# Designing a minibinder against a tail assembly chaperone

The target is a tail assembly chaperone: MTNNVFTLQALREETKKQFEPFAIKLSDGSQCELKSTLRLSKEDRKTVKDSIDALSKMDYEDDSPEGLDKVVEIISKIFYAVADKPAKLLSDLHDDDKHIQVALMTKVLNAWIEDTEAGEA

The starting minibinder is: SRREKFRKILKLNYSHMREYVNFYEALEENADKLSDEEMAELYKDFKKRITAEYDRELKKILA

Backbone model:
Amino acid sequence: MTNNVFTLQALREETKKQFEPFAIKLSDGSQCELKSTLRLSKEDRKTVKDSIDALSKMDYEDDSPEGLDKVVEIISKIFYAVADKPAKLLSDLHDDDKHIQVALMTKVLNAWIEDTEAGEA
Amino acid sequence: SRREKFRKILKLNYSHMREYVNFYEALEENADKLSDEEMAELYKDFKKRITAEYDRELKKILA
């Protein structure tokens, strides 16, 4: 580029990326999309904020099945607010070992909140 | 221990997510005062700082 002037089209495309959904490929080959935080309704943004606040305030010194079930419940509420296929996503993230399930759900949630595509090399 | 590392990593991850949520809320509250370019630059600077902090804290936990 011989100058610092942005084309209007380049600026438009960069702006559109902020609103693009986060996409993750499911085990059946289909794609699950999570809405950008910028596209969430006020109600859904409140759900996400309240849920993440609750997760950040929990006492993790008790990793009993009951404590981990609560974590799964809170993250599931987020996915139902933001994902187009929340039930299928949750089915793919399930593991009989609650520690593995929580870790997988947390990784997807973290990638989404950072606006990073899962599975991108 | 593995159990202690698991708990610390969970807490770190949710604290990290809370930082993003708070940043997005602040950005929205000031959106009418900022150009798109200014918002993109603020996001870039925020992400760089918070990712570096996350990486540092994670290394301490895994050490």
């Amino acid at each position: 580029m011989t100058n610092n002037v942005f084309t209007l089209q380049a600026l438009r495309e960069e702006t559109k990326k902020q609103f693009e959904p986060f996409a993750i490929k499911l085990s059946d080959g289909s794609q699950c999309e999570l809405k950008s935080t910028l596209r969430l309704s006020k109600e859904d943004r409140k759900t996400v904020k309240d849920s993440i606040d609750a997760l950040s305030k929990m006492d993790y010194e008790d990793d009993s099945p009951e404590g981990l079930d609560k974590v799964v419940e809170i993250i599931s509420k987020i996915f139902y607010a933001v994902a187009d296929k929340p039930a299928k996503l949750l089915s793919d993230l399930h593991d009989d070992d609650k520690h593995i399930q929580v870790a997988l759900m947390t990784k997807v949630l973290n990638a989404w909140i950072e606006d990073t595509e899962a599975g991108e090399a | 221990s593995r159990r202690e590392k698991f708990r610390k990593i969970l807490k770190l991850n949710y604290s990290h997510m809370r930082e993003y949520v708070n940043f997005y809320e602040a950005l929205e509250e000031n959106a009418d005062k900022l150009s798109d370019e200014e918002m993109a630059e603020l996001y870039k600077d925020f992400k760089k700082r918070i990712t570096a902090e996350y990486d540092r804290e994670l290394k301490k936990i895994l050490a």

Every structure and outcome here comes from computational prediction, and nothing is measured in a lab.

## The binder's first helix

Is R3Y/K11F/M17A/R18W predicted to bind better or worse than the reference (the best design so far, initially the starting one)?

Result: Far worse. In the reference, the binder's Met17 rests against the target's Ile52, Leu109 and Asn110, while Arg3 and Arg18 form salt bridges with target Asp63 and Asp53. Binder Lys11 only grazes target Tyr60. The variant cannot be placed reliably, so lost packing and charge pairing are plausible causes only.

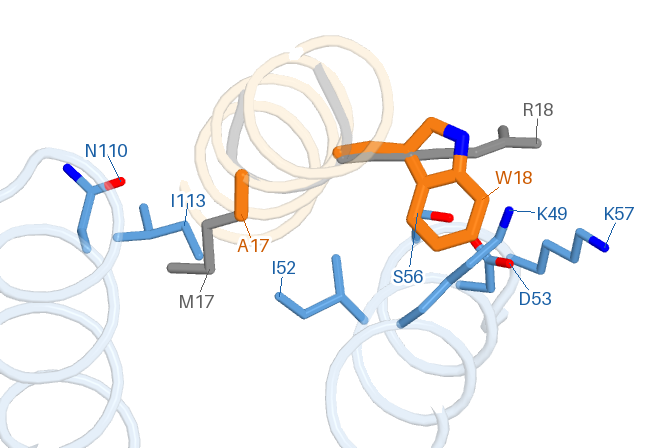
M17A and R18W overlaid on the reference pose, with old side chains gray, new ones orange, and target residues, including Ile52, Asp53 and Asn110, blue. These views use one predicted model apiece and draw its polar contacts as dashes; some don't hold up in repeat predictions, and the text doesn't count them.

How should F6M/R18Q rank against the reference?

Result: Far below it in predicted binding. The binder gives up the Phe6 ring, which lies against target His99 and Val102, and the charge that pairs with target Asp53. With no dependable model of the variant, either loss could be responsible.

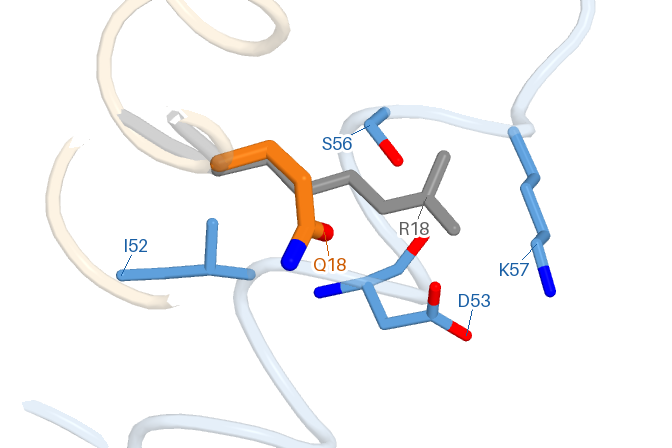
R18Q beside target Ile52, Asp53, Ser56 and Lys57.

What would you expect Y14F/M39A to do to binding?

Result: Probably strengthen it, and this variant becomes the reference. Binder Tyr14 sits among target Leu55, Ser56, Tyr60 and Ile75 and hydrogen-bonds to Thr106. Phe14 loses that bond but also reaches target Val71, suggesting that this largely nonpolar pocket suits a ring without a hydroxyl. Position 39, on the binder's second helix, makes no lasting target contact either way, though the trial does not separate the edits.

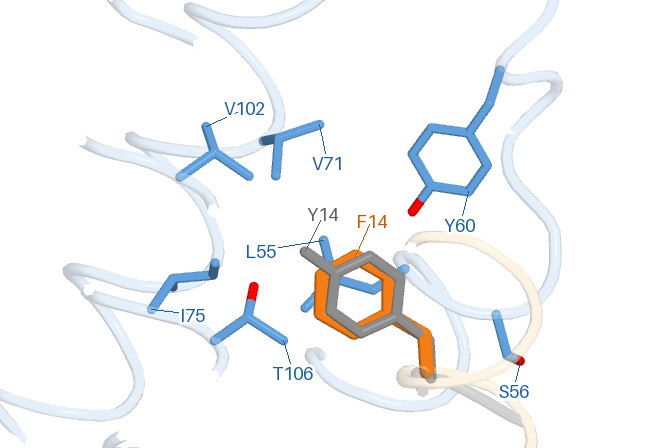
Y14F among target Leu55, Tyr60, Val71, Ile75 and Thr106.

## The target's His99 patch and the contacts beyond it

Is F6H/R7H expected to bind better or worse than the reference?

Result: Worse; predicted binding drops sharply. Binder Phe6 nestles against target Leu68, His99 and Val102, whereas His6 finds no stable partner. Binder His7 keeps arginine's hydrogen bond to the target's Tyr60 backbone, so the more polar ring at position 6 seems the likelier cause.

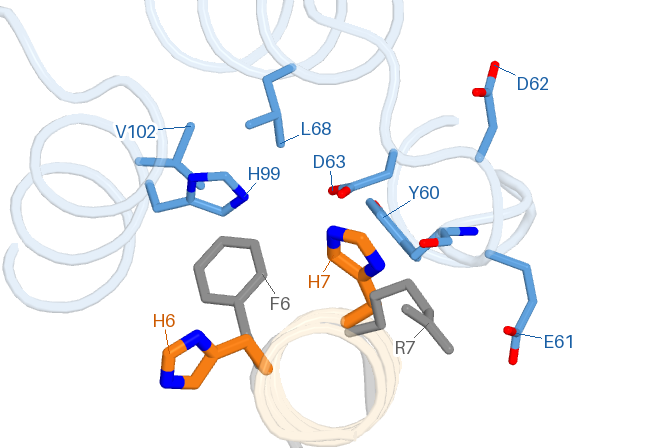
F6H and R7H near target Tyr60, Asp63, Leu68, His99 and Val102.

Where should F6I/Y43N rank against the reference?

Result: Far below it in the prediction. Of phenylalanine's target partners, binder Ile6 keeps only His99. On the second helix, Tyr43 hydrogen-bonds to the target's Glu114 backbone and leans on Thr116 and Gly119, but the shorter Asn43 hardly reaches that loop. Both sites may need an aromatic ring's reach.

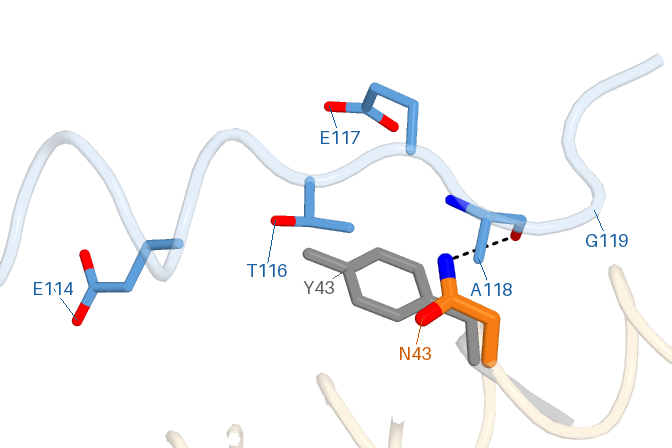
Y43N beside target Glu114 and Thr116 through Gly119.

What effect, if any, should R3L/Y20F/E25D/A40Q have on binding?

Result: It probably weakens binding. Yet binder Leu3 still touches target His99, Phe20 still meets target Ile113 and Glu114, and Asp25 keeps the salt bridge to target Lys49. Position 3 loses a hydrogen bond to His99, and position 40 a faint contact with target Ala118, but the contacts offer no clear explanation.

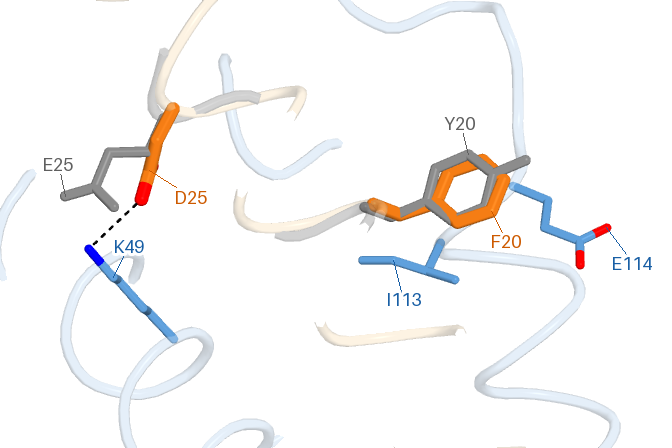
Y20F and E25D with target Lys49, Ile113 and Glu114.

## The target's Tyr60 loop and the length of the interface

Would F6D/R7D be predicted to bind better or worse than the reference?

Result: Much worse. Binder Asp6 loses the patch that phenylalanine covers. Asp7 loses the bond to the target's Tyr60 backbone and only skims its Glu61 and Asp63. Short acidic side chains presumably suit neither a mostly nonpolar patch nor an acidic loop.

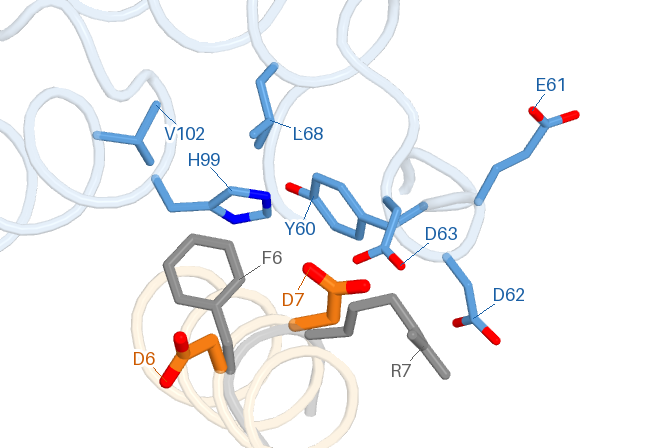
F6D and R7D near target Tyr60, Glu61, Asp63 and Val102.

How should L10F/F14L/R18T/Y24R rank against the reference?

Result: Far below it in predicted binding. In the reference, binder Leu10 touches target Tyr60 and Val102, Phe14 fills its pocket, Arg18 pairs with target Asp53, and Tyr24 hydrogen-bonds to the target's Ile113 backbone. Changing all of them leaves no trustworthy bound structure, so no edit can be singled out.

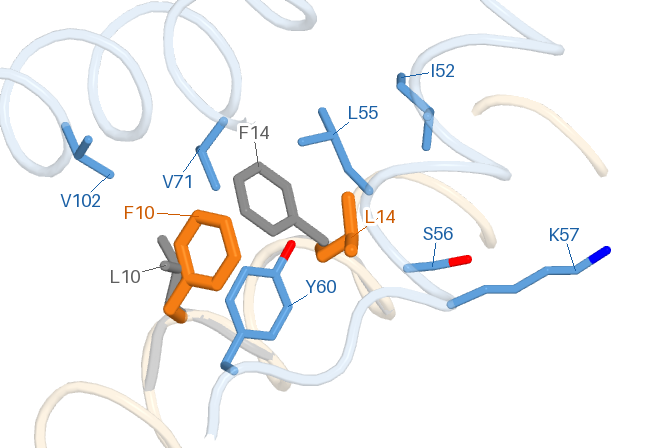
L10F and F14L overlaid on the reference pose, near target Leu55, Tyr60, Val71 and Val102.

What would you expect from R7L/N13D/Y24Q/E28R?

Result: Probably stronger binding, and these edits join Y14F/M39A in the new reference. Binder Leu7 lies along target Tyr60, Asp62 and Asp63 without arginine's backbone bond. Asp13 mostly lets go of target Thr106 and Asn110, as Gln24 does of target Thr37, Ile113 and Thr116. Arg28 trades a salt bridge with target Arg45 for packing against it, despite their like charges.

These local changes do not readily explain the gain. A shifted fit may contribute: binder Arg3 now rests on target Asp63, and Tyr43 moves its backbone bond from target Glu114 to Thr116 while gaining contact with Glu117.

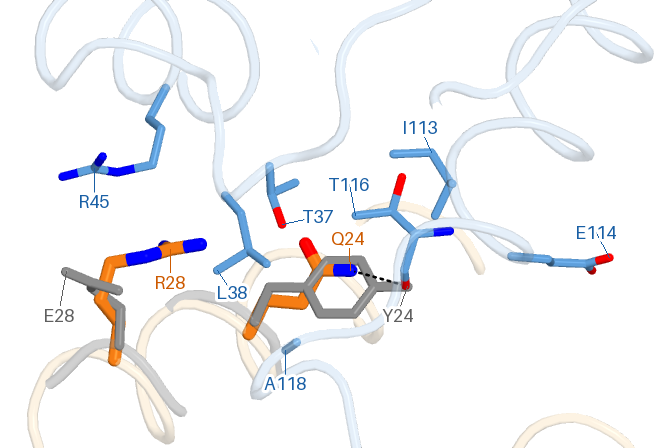
Y24Q and E28R near target Thr37, Arg45, Ile113 and Thr116.

Is L7K/F14L expected to bind better or worse than the reference?

Result: Worse; predicted binding falls steeply. Binder Lys7 gains a salt bridge with target Glu61 but leaves Tyr60. Leu14 retains target Leu55 and Tyr60 while losing Ser56, Val71, Ile75 and Thr106. An underfilled pocket may cost more than the new charge pair returns.

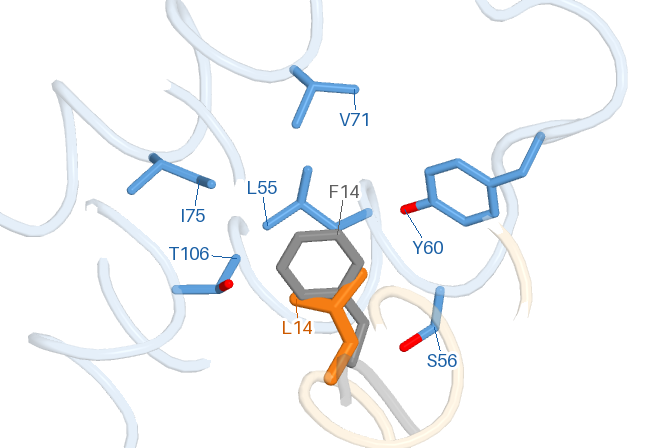
F14L among target Leu55, Tyr60, Val71 and Ile75.

Where does L10K/A40L rank against the reference?

Result: Far below it in modelled binding. Binder Lys10 exchanges leucine's packing against target Tyr60 and Val102 for a hydrogen bond to the Tyr60 backbone, and binder Leu7 also slips off that tyrosine. Position 40 makes no steady contact before or after, which points toward a poorly tolerated charge at position 10.

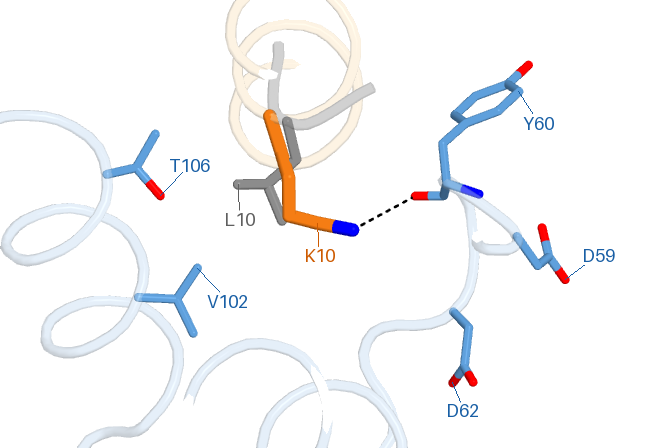
L10K near target Tyr60, Val102 and Thr106.

What is R3L/K11L/L27M/Y54P likely to do to binding?

Result: Probably weaken it greatly. Binder Arg3 can no longer supply its salt bridge to target Asp63, and Lys11, which now rests on target Tyr60, is replaced too. Binder Leu27 and Tyr54 scarcely meet the target, but proline at 54 could disrupt the second helix. Without a reliable bound model, this remains conjecture.

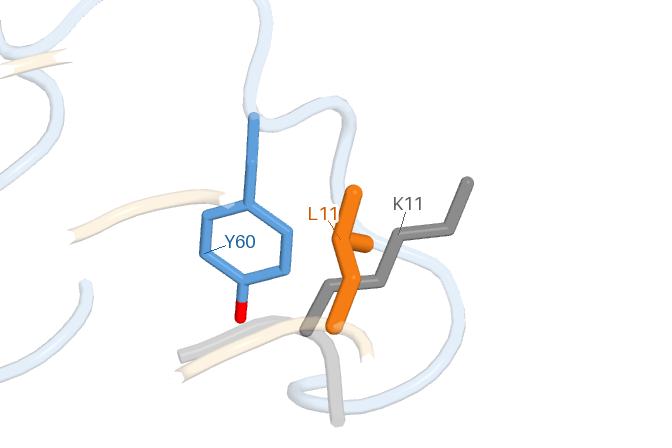
K11L overlaid on the reference pose, beside target Tyr60.

## The edge near the target's Arg45 and Glu117

Is Q24R/R28L predicted to bind better or worse than the reference?

Result: Worse. Binder Arg24 gains a hydrogen bond to target Thr37, but Leu28 only brushes target Arg45, and binder Tyr43 loses its bond to the target's Thr116 backbone. An added hydrogen bond need not make a better interface.

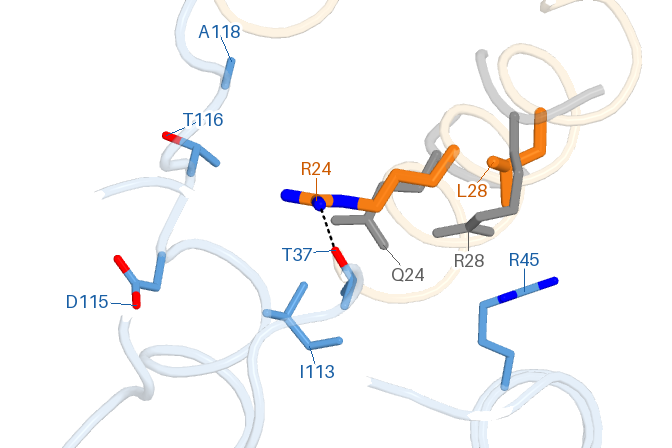
Q24R and R28L near target Thr37, Arg45 and Thr116.

How should V21E/R28W be ranked against the reference?

Result: Far below it in the prediction. Binder Trp28 maintains contact with target Arg45. Glu21, however, swaps valine's contact with target Lys49 for Ile52 and brings a negative charge close to target Glu117, so repulsion is a plausible cause. Binder Tyr43 again loses its backbone bond.

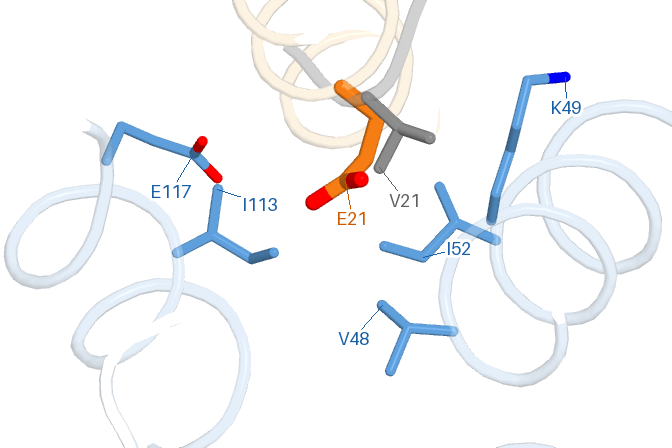
V21E near target Lys49, Ile52 and Glu117.

What would you expect Q24E/R28L to do to binding?

Result: Probably nothing much, so the reference stays. Binder Glu24 hydrogen-bonds to target Thr37 and Thr116, Leu28 meets target Leu38 and Arg45, and Glu25 regains its salt bridge to target Lys49. These gains may offset the loss of binder Tyr43's backbone bond. Because Q24R/R28L differs only at position 24, the predictions favor glutamate over arginine there when Leu28 is present.

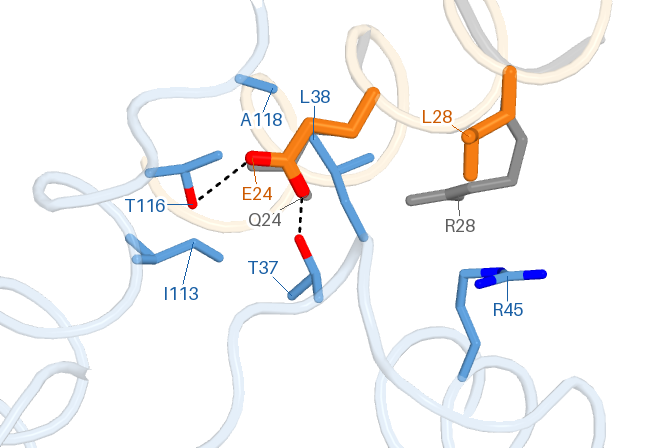
Q24E and R28L near target Thr37, Leu38, Arg45 and Thr116.

Would you expect L7V/N22D/Q24V/Y43S to bind better or worse than the reference?

Result: Far worse in the prediction. Binder Val7 keeps target Tyr60 and Asp63 but loses Asp62, Asp22 approaches the like-charged target Asp53, and Val24 touches target Glu117. Ser43 gives up tyrosine's backbone bond and nearly all its loop packing. Lost contact and repulsion may both contribute.

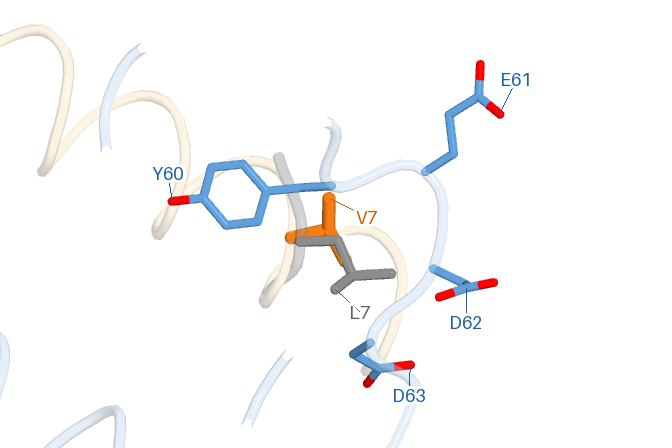
L7V beside target Tyr60, Glu61, Asp62 and Asp63.

## The whole interface

The best design carries R7L/N13D/Y14F/Y24Q/E28R/M39A and is predicted to bind far better than the start, with a confidently modelled interface: SRREKFLKILKLDFSHMREYVNFQEALRENADKLSDEEAAELYKDFKKRITAEYDRELKKILA

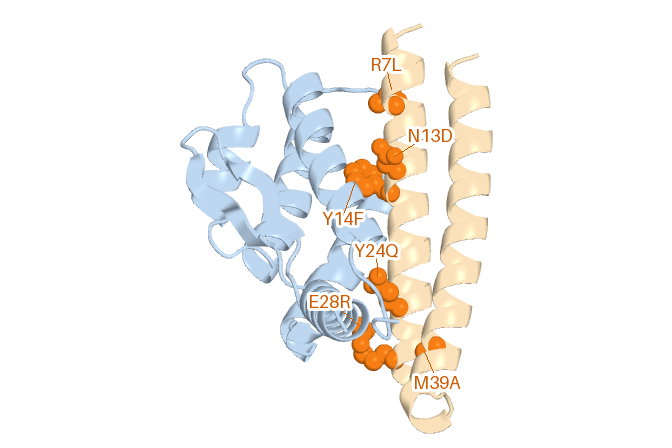
The final complex, with the target pale blue, the binder pale orange, and side chains that differ from the start as orange spheres.

The predictions favor a nonpolar stripe along the binder's first helix: Phe6 on the target's Leu68, His99 and Val102, Leu7 and Leu10 against its Tyr60, Phe14 in the pocket lined by its Leu55, Val71 and Ile75, and Met17 between its Ile52 and Leu109. The stripe continues with an aromatic ring at binder position 20 and valine at 21.

Around it, they favor binder Arg3, Arg18 and Lys47 opposite target Asp63, Asp53 and Glu117, and binder Tyr43 against the target's Thr116 loop. Binder positions 24 and 28 accept more variety, depending on the pairing.

Since the edits come in groups, the cautions are inferences. The predictions argue against smaller or polar replacements at binder positions 6 and 14, a charge at 10, acids at 7, 21 or 22, losing Arg18, short side chains at 43, and proline within a helix.